Student: The target is 6,7-dimethyl-8-ribityllumazine synthase: MVQNETSRPRPYPLRASEGVRIAIVAARWHEELTGAMVASARDELLAAGVEAENLHVVWAPGSFELPILAARAAAEVDAVLAFGVVIQGETQHDHWVAHGAVTGLMLASLQHETPIHLGVLTCKTIEQARARALPHAKGGEQDKGREVARAALETLAALDAMDDWD

The starting nanobody, numbered sequentially, is: QVQLVESGGGLVRTGGSLRLSCAASGSIIGIYYMKWYRQAPGLQREWIATIYNDGSTAYASSVEGRFTGSRENEETVYLYLNNLEPEDTAVYYCEVWDLYTNRDYWGQGTQVTVSS

Folding the sequences together gives this model.
């Protein structure tokens, strides 16, 4: 018999708490892809009960600028989603941009004690990035924006559950 | 000032067809998609279709195969409603979201009524 994996129940529902505030910071570099991730994330968050007036979108020129925007947002919201695309070999600085963005986002998240969810794609080719970033309807395979939004909802729920310790 | 104009609703018999249209005008600089929703009396608003800026489409399972969305241009989309049934009776809404400004625009809706 082919091994069936059982779908494990999700430990937290994909529902936003009342009044939750979320910011999306996105790089315009490879805007077709980051725009798709923003759109998918927004759709997922709204479906989970996030109010539109509590969901913010801010645009940066490229992935290198994401950490400073995310840090500013982290001081004011309950979670941040950061979207960018770095294709290896487009510039001689691709490695440093990706490393700087990831490291800066992690540092900002810990310093503010606010989850900042990484949606910075680092790919060898634009075709790989399209497969990860685009929704199925546009020829994608992963719908990364939706995935990151779900991770944000789950992390917020986990943090809420930790408030019940005692 | 942004305007969304929906049209094409009306009364139709079971098995009939309608074409809805939605045209956006004004200063919308970042249209990523235009979406169709419907709301039947006493029910929550239901997503029906998404027409993306490149013309690709996605549909709710309740209407896939019967409804077809298409894009005429950057600011105008259609929704073709085929093989209509009484349960398709609803107010149909168009939504446009501006990717850059994060502003959401809704039309006033167009009534579709399907009689037996």
């Amino acid at each position: 018999m082919v091994q069936n994996e059982t779908s494990r129940p999700r430990p937290y529902p994909l529902r936003a708490s009342e009044g939750v505030r979320i910011a999306i910071v996105a790089a315009r570099w490879h805007e077709e892809l980051t725009g798709a991730m923003v759109a998918s994330a927004r759709d997922e968050l709204l479906a989970a009960g996030v109010e539109a007036e509590n969901l913010h979108v801010v645009w940066a020129p490229g992935s290198f600028e994401l950490p400073i925007l995310a840090a500013r947002a982290a001081a004011e919201v309950d979670a941040v989603l950061a979207f960018g695309v770095v294709i290896q070999g487009e510039t001689q600085h691709d490695h440093w941009v990706a490393h700087g963005a990831v490291t800066g986002l992690m540092l900002a998240s810990l310093q503010h004690e606010t989850p900042i969810h990484l949606g910075v794609l680092t790919c060898k080719t634009i075709e790989q990035a399209r497969a990860r970033a685009l929704p199925h309807a546009k020829g994608g395979e992963q719908d990364k924006g939706r995935e990151v939004a779900r991770a944000a909802l789950e992390t917020l729920a986990a943090l809420d559950a930790m408030d019940d310790w005692d | 000032q942004v305007q969304l104009v929906e049209s094409g609703g009306g009364l139709v018999r079971t098995g009939g067809s309608l074409r809805l249209s939605c045209a956006a005008s004004g200063s919308i600089i970042g249209i990523y998609y235009m979406k169709w929703y419907r709301q039947a009396p006493g029910l929550q608003r239901e997503w029906i279709a998404t027409i993306y800026n490149d013309g690709s489409t996605a549909y709710a399972s309740s209407v896939e195969g019967r409804f077809t969305g298409s894009r005429e241009n950057e600011e105008t989309v259609y929704l073709y409603l085929n093989n209509l049934e009484p349960e398709d009776t609803a107010v149909y809404y168009c939504e446009v979201w501006d990717l850059y400004t994060n502003r959401d625009y809704w039309g006033q809706g167009t009534q579709v009524t399907v009689s037996s």

Tutor: Every structure and binding outcome here is predicted, not measured.

Student: Does S56M, in the binder's CDR2, damage the interface?

Tutor: No, predicted binding holds. Methionine rests against target K138 as serine does, so the longer, flexible chain seems tolerated without adding anything. S56 stays.

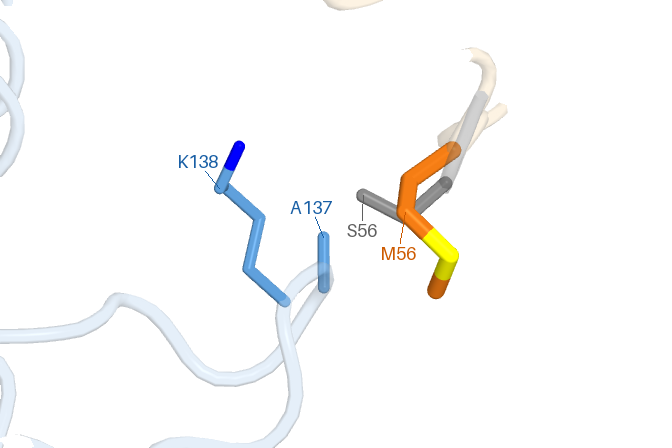
S56M near target A137 and K138, with the old side chain gray, the new one orange and target residues blue. In every panel, a dashed line is a polar contact in that particular model; the text goes by what most predictions agree on, which may be fewer bonds.

Student: Where does N102L, in CDR3, land relative to the working design?

Tutor: Far below it in the predictions. Asparagine hydrogen-bonds to target R42 and the backbone of L55 while touching V57. Leucine lies against target L55, H56 and V57 but cannot form those bonds. Its greasy bulk seems a poor trade, so N102 stays.

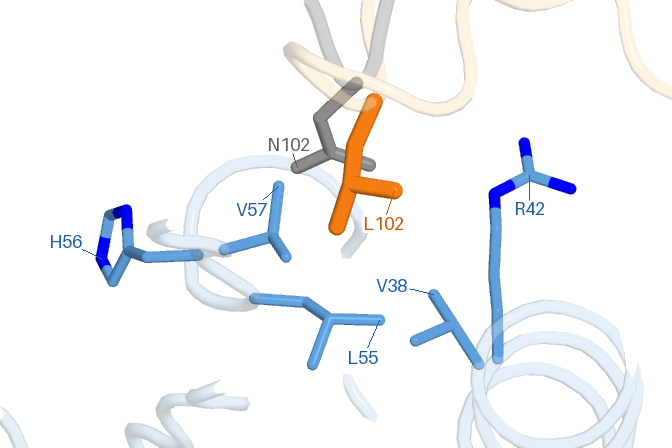
N102L with target R42, L55, H56 and V57.

Student: How should K35H, in CDR1, be ranked?

Tutor: Far below the working design, with no reliable docking predicted. Lysine forms a salt bridge with D43 on a target helix. Histidine is shorter and mostly neutral, so it probably cannot sustain that pairing.

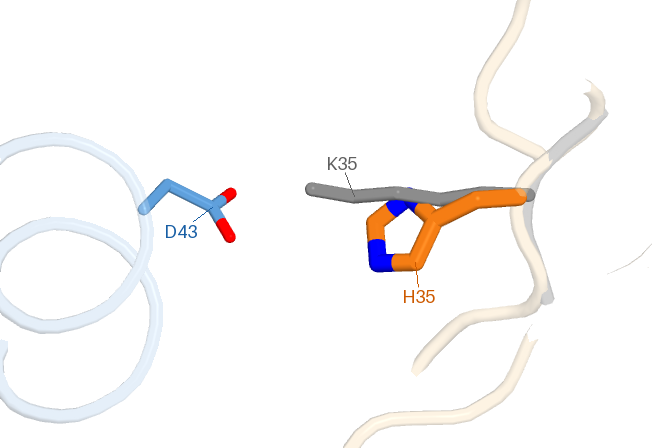
K35H overlaid on the earlier pose, beside target D43.

Student: Does W97E, in CDR3, enhance binding?

Tutor: No, it sharply reduces predicted binding, and the binder finds no convincing placement. Tryptophan covers V38, A39 and R42 on the target helix. Glutamate might in principle pair with the arginine, but it probably cannot replace a broad ring over nonpolar surface.

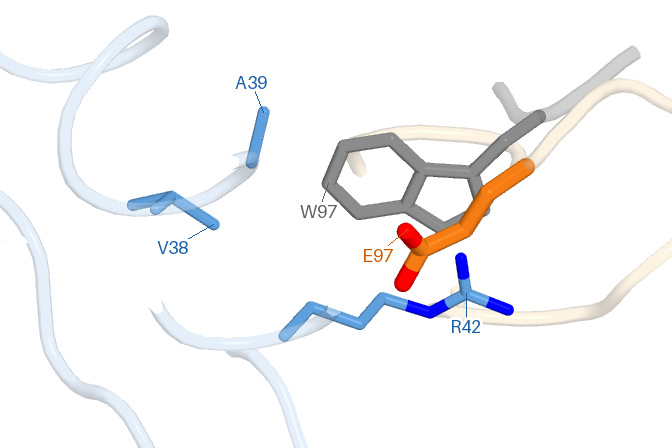
W97E overlaid on the earlier pose, with target V38, A39 and R42.

Student: Weaker or stronger: the binder with Y52S, in CDR2?

Tutor: Neither, by prediction. Tyrosine leans on A137 and K138 in a target loop, whereas serine only grazes K138. The ring appears dispensable here, but with no gain, the working design is unchanged.

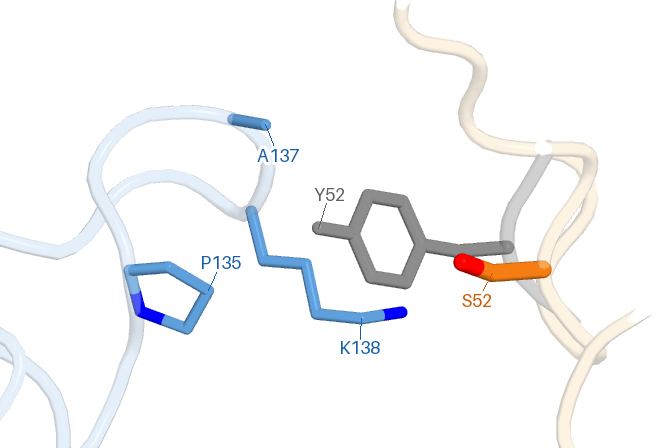
Y52S with target P135, A137 and K138.

Student: Does G30N, in CDR1, harm the interface?

Tutor: No, it likely benefits binding in the model. Glycine makes no lasting target contact, while asparagine donates a hydrogen bond to target E31. That added polar link may explain the gain, and G30N joins the working design.

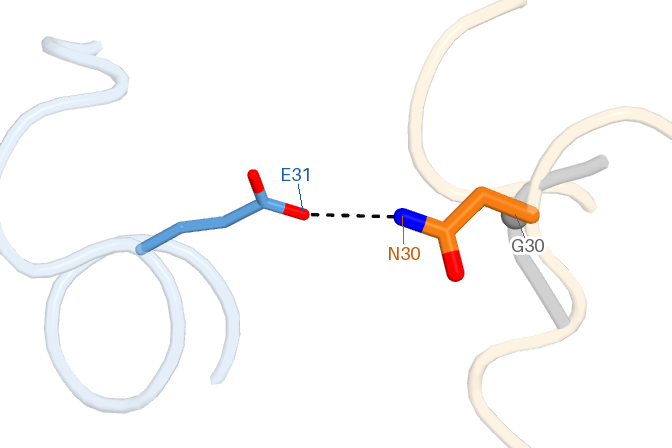
G30N beside target E31.

Student: Where does L99H, in CDR3, land?

Tutor: Far below the working design, as computed. Leucine nestles against target G35, V38 and W59. Histidine keeps the backbone hydrogen bond and side-chain contact with W59 but leaves G35 and V38. Contacts shift elsewhere too: binder E95 gains a salt bridge to target R42, while binder N30 loses target E31. A polar ring probably suits this hydrophobic patch poorly, so L99 stays.

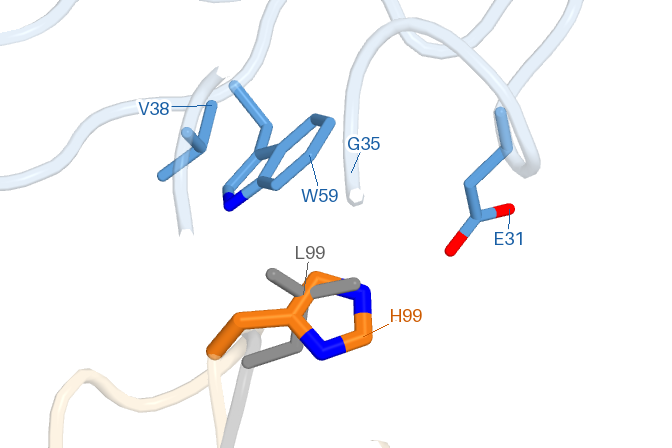
L99H with target G35, V38 and W59.

Student: How does Y33Q, in CDR1, rank?

Tutor: Above the working design in predicted binding, so it is carried forward. Tyrosine hydrogen-bonds to target R42 and D43, and glutamine keeps only the D43 bond. Binder N102 also loses its bond to R42, but binder Y52 and S56 gain contact with target P135 and K138, respectively. The slimmer side chain may let CDR2 settle against that loop.

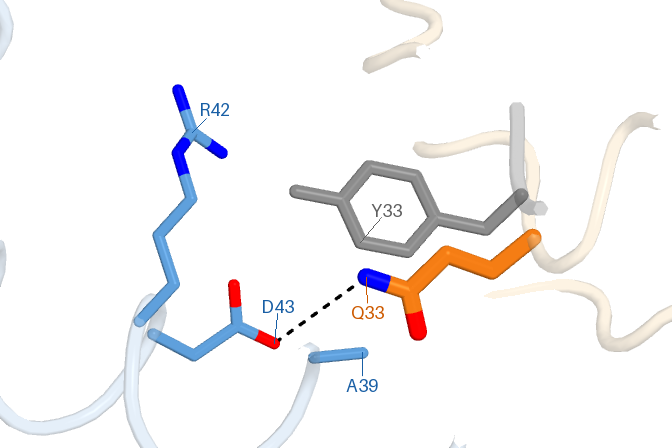
Y33Q with target A39, R42 and D43.

Student: Does S56F enhance binding?

Tutor: No, predicted binding drops steeply. Phenylalanine still touches target K138, but binder Y52 loses target A137, and binder N53 loses its hydrogen bond to K138. Unlike flexible methionine, a rigid ring may push its neighbours out of place. Serine stays.

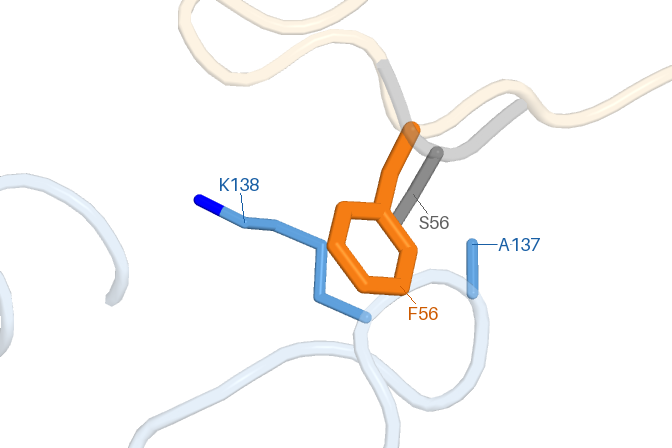
S56F with target A137 and K138.

Student: Weaker or stronger with Y32R, in CDR1?

Tutor: Much weaker, by prediction. Tyrosine sits against target A36, A39 and K138, spanning helix and loop. Arginine trades that for a salt bridge with target E31, and the hydrogen bonds from binder Q33 to target D43 and from binder N53 to target K138 disappear. The new charge pair apparently cannot make up for these losses.

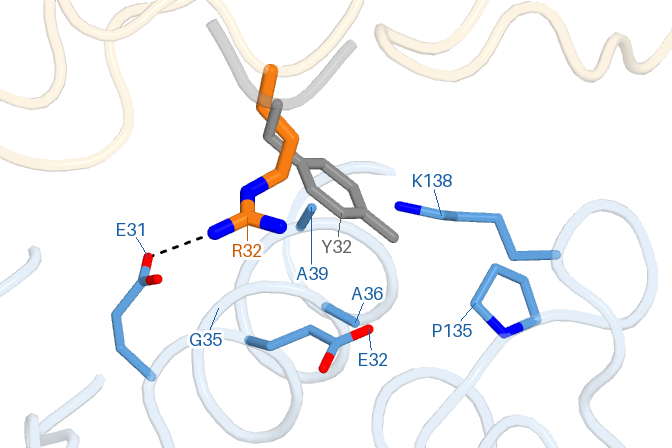
Y32R with target E31, A36, A39 and K138.

Student: Does Y52F+N102R damage the interface?

Tutor: Yes, predicted binding suffers badly, with no dependable arrangement of the complex. In the working design, Y52 touches target P135, A137 and K138, while N102 bonds to the target L55 backbone and touches V57. Since position 52 tolerates serine, I suspect the long, positive arginine near target R42, but the pair cannot settle that. Neither is kept.

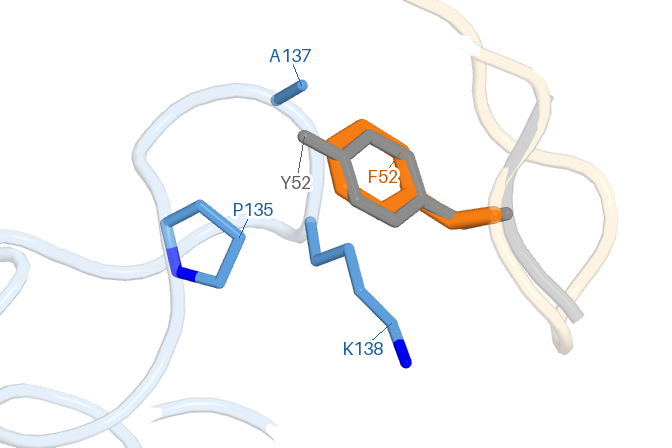
Y52F overlaid on the earlier pose, with target P135, A137 and K138.

Student: Where does Y100F+N102T, both in CDR3, land?

Tutor: Above the working design in the predictions, and both are kept. Phenylalanine gives up tyrosine's hydrogen bond to target E31 but still lies against E31 and W59. Threonine drops the bond to the target L55 backbone and keeps V57. Nearby, binder W97 shifts from target A39 to V57, and binder L99 trades packing on target W59 for A39. The loop may fit more snugly, though neither substitution can be credited alone.

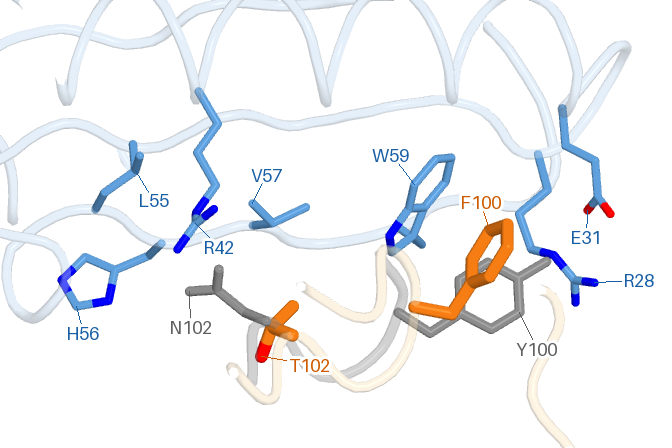
Y100F+N102T with target E31, L55, V57 and W59.

Student: How should Q33A+F100Y be ranked?

Tutor: Below the working design in modelled binding. Alanine loses glutamine's hydrogen bond to target D43, while tyrosine restores the one to target E31. The restored bond does not rescue the pair, but either change could be responsible. Q33 and F100 stay.

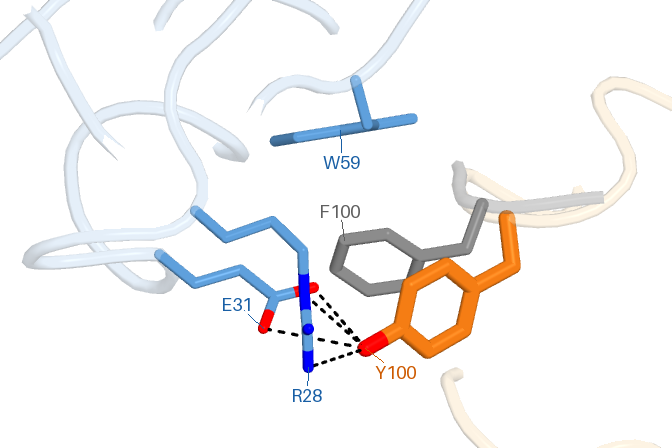
F100Y with target R28, E31 and W59.

Student: Does S56G+T102S enhance binding?

Tutor: No, predicted binding is essentially unaltered. S56 hydrogen-bonds to the target A137 backbone and touches K138, whereas glycine merely brushes A137. Serine at 102 likewise retains only a trace of threonine's contact with target V57. Both positions seem to tolerate shrinking, and the working design stands.

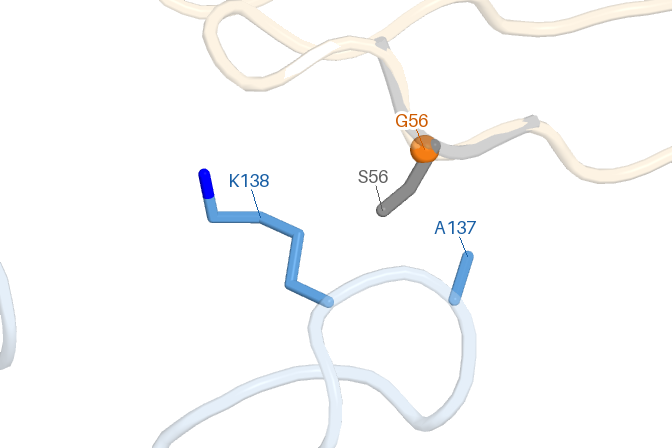
S56G with target A137 and K138.

Student: Weaker or stronger with N53L+T102I?

Tutor: Much weaker, as modelled. Leucine at 53, in CDR2, loses asparagine's hydrogen bond to target K138 and finds no stable replacement. Isoleucine spreads beyond target V57 onto L55 and H56, echoing N102L. Binder Q33 also loses target D43, and binder Y32 loses target K138. Either substitution could do the harm, and neither is kept.

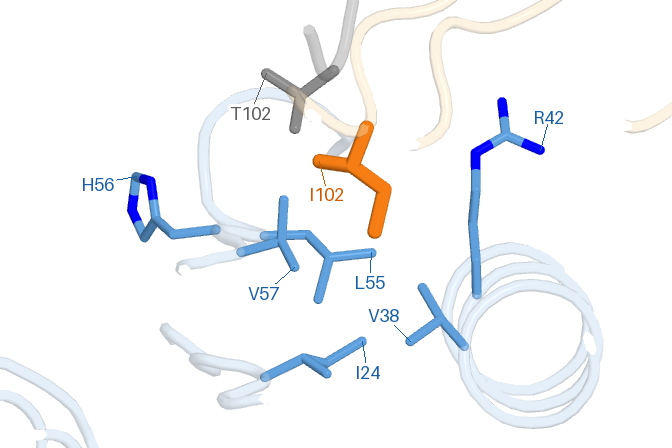
T102I with target L55, H56 and V57.

Student: Does Y32F hurt the interface?

Tutor: Yes, predicted binding suffers greatly. Phenylalanine touches target A36, A39 and K138 just as tyrosine does, so the contacts do not explain the drop. The hydroxyl appears to matter, and Y32 stays.

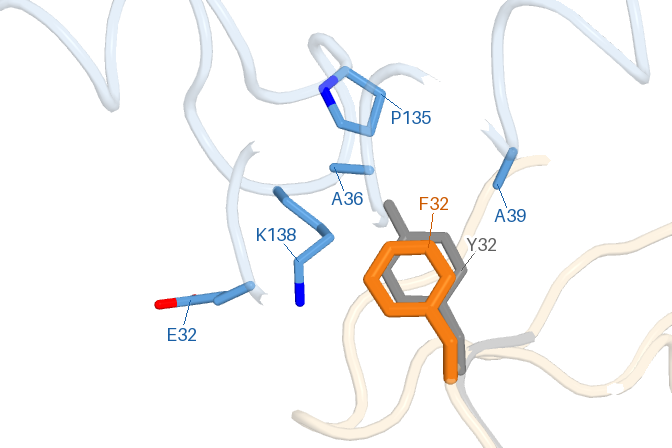
Y32F with target A36, A39 and K138.

Student: Which design comes out best overall?

Tutor: The one carrying G30N+Y33Q+Y100F+N102T. Its predicted binding is far better than the start's, and its interface is confidently modelled, although binder N30's bond to target E31 does not persist.

Its sequence is: QVQLVESGGGLVRTGGSLRLSCAASGSIINIYQMKWYRQAPGLQREWIATIYNDGSTAYASSVEGRFTGSRENEETVYLYLNNLEPEDTAVYYCEVWDLFTTRDYWGQGTQVTVSS

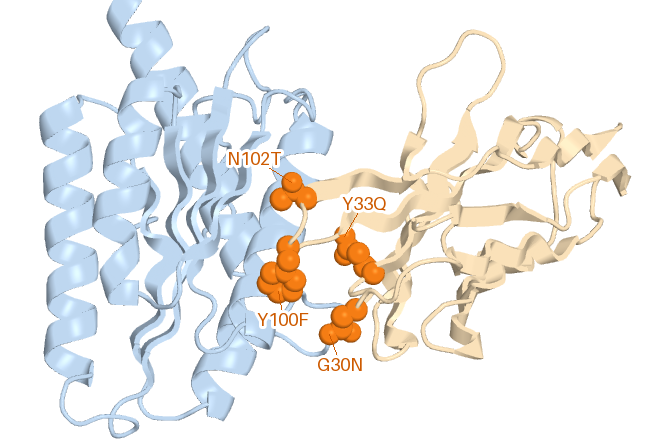
The whole final complex, with the target pale blue, the binder pale orange and side chains that differ from the start as orange spheres.

Student: What does this target want from a binder?

Tutor: The predictions favor hydrophobic cover across the target's helix and strands, flanked by polar pairings. Binder W97 and L99 cover the patch formed by target G35, V38, A39 and V57, with F100 against target W59. Binder K35 supplies a positive charge for target D43, and Q33 adds a hydrogen bond there. Binder E95 and D104 pair with target R42, though neither is varied.

Toward the target loop, the predictions favor tyrosine at binder position 32, hydroxyl included, while binder N53 and D54 offer polar partners for target K138. Position 102 does best with something small and polar, and asparagine is preferred to glycine at 30. Position 52 can shrink, and 56 accepts small or flexible side chains.

The predictions argue against histidine at 35 or 99, glutamate at 97, arginine or phenylalanine at 32, a rigid ring at 56 and, probably, bulk at 102. An extra contact is worth little if it unsettles the ones around it.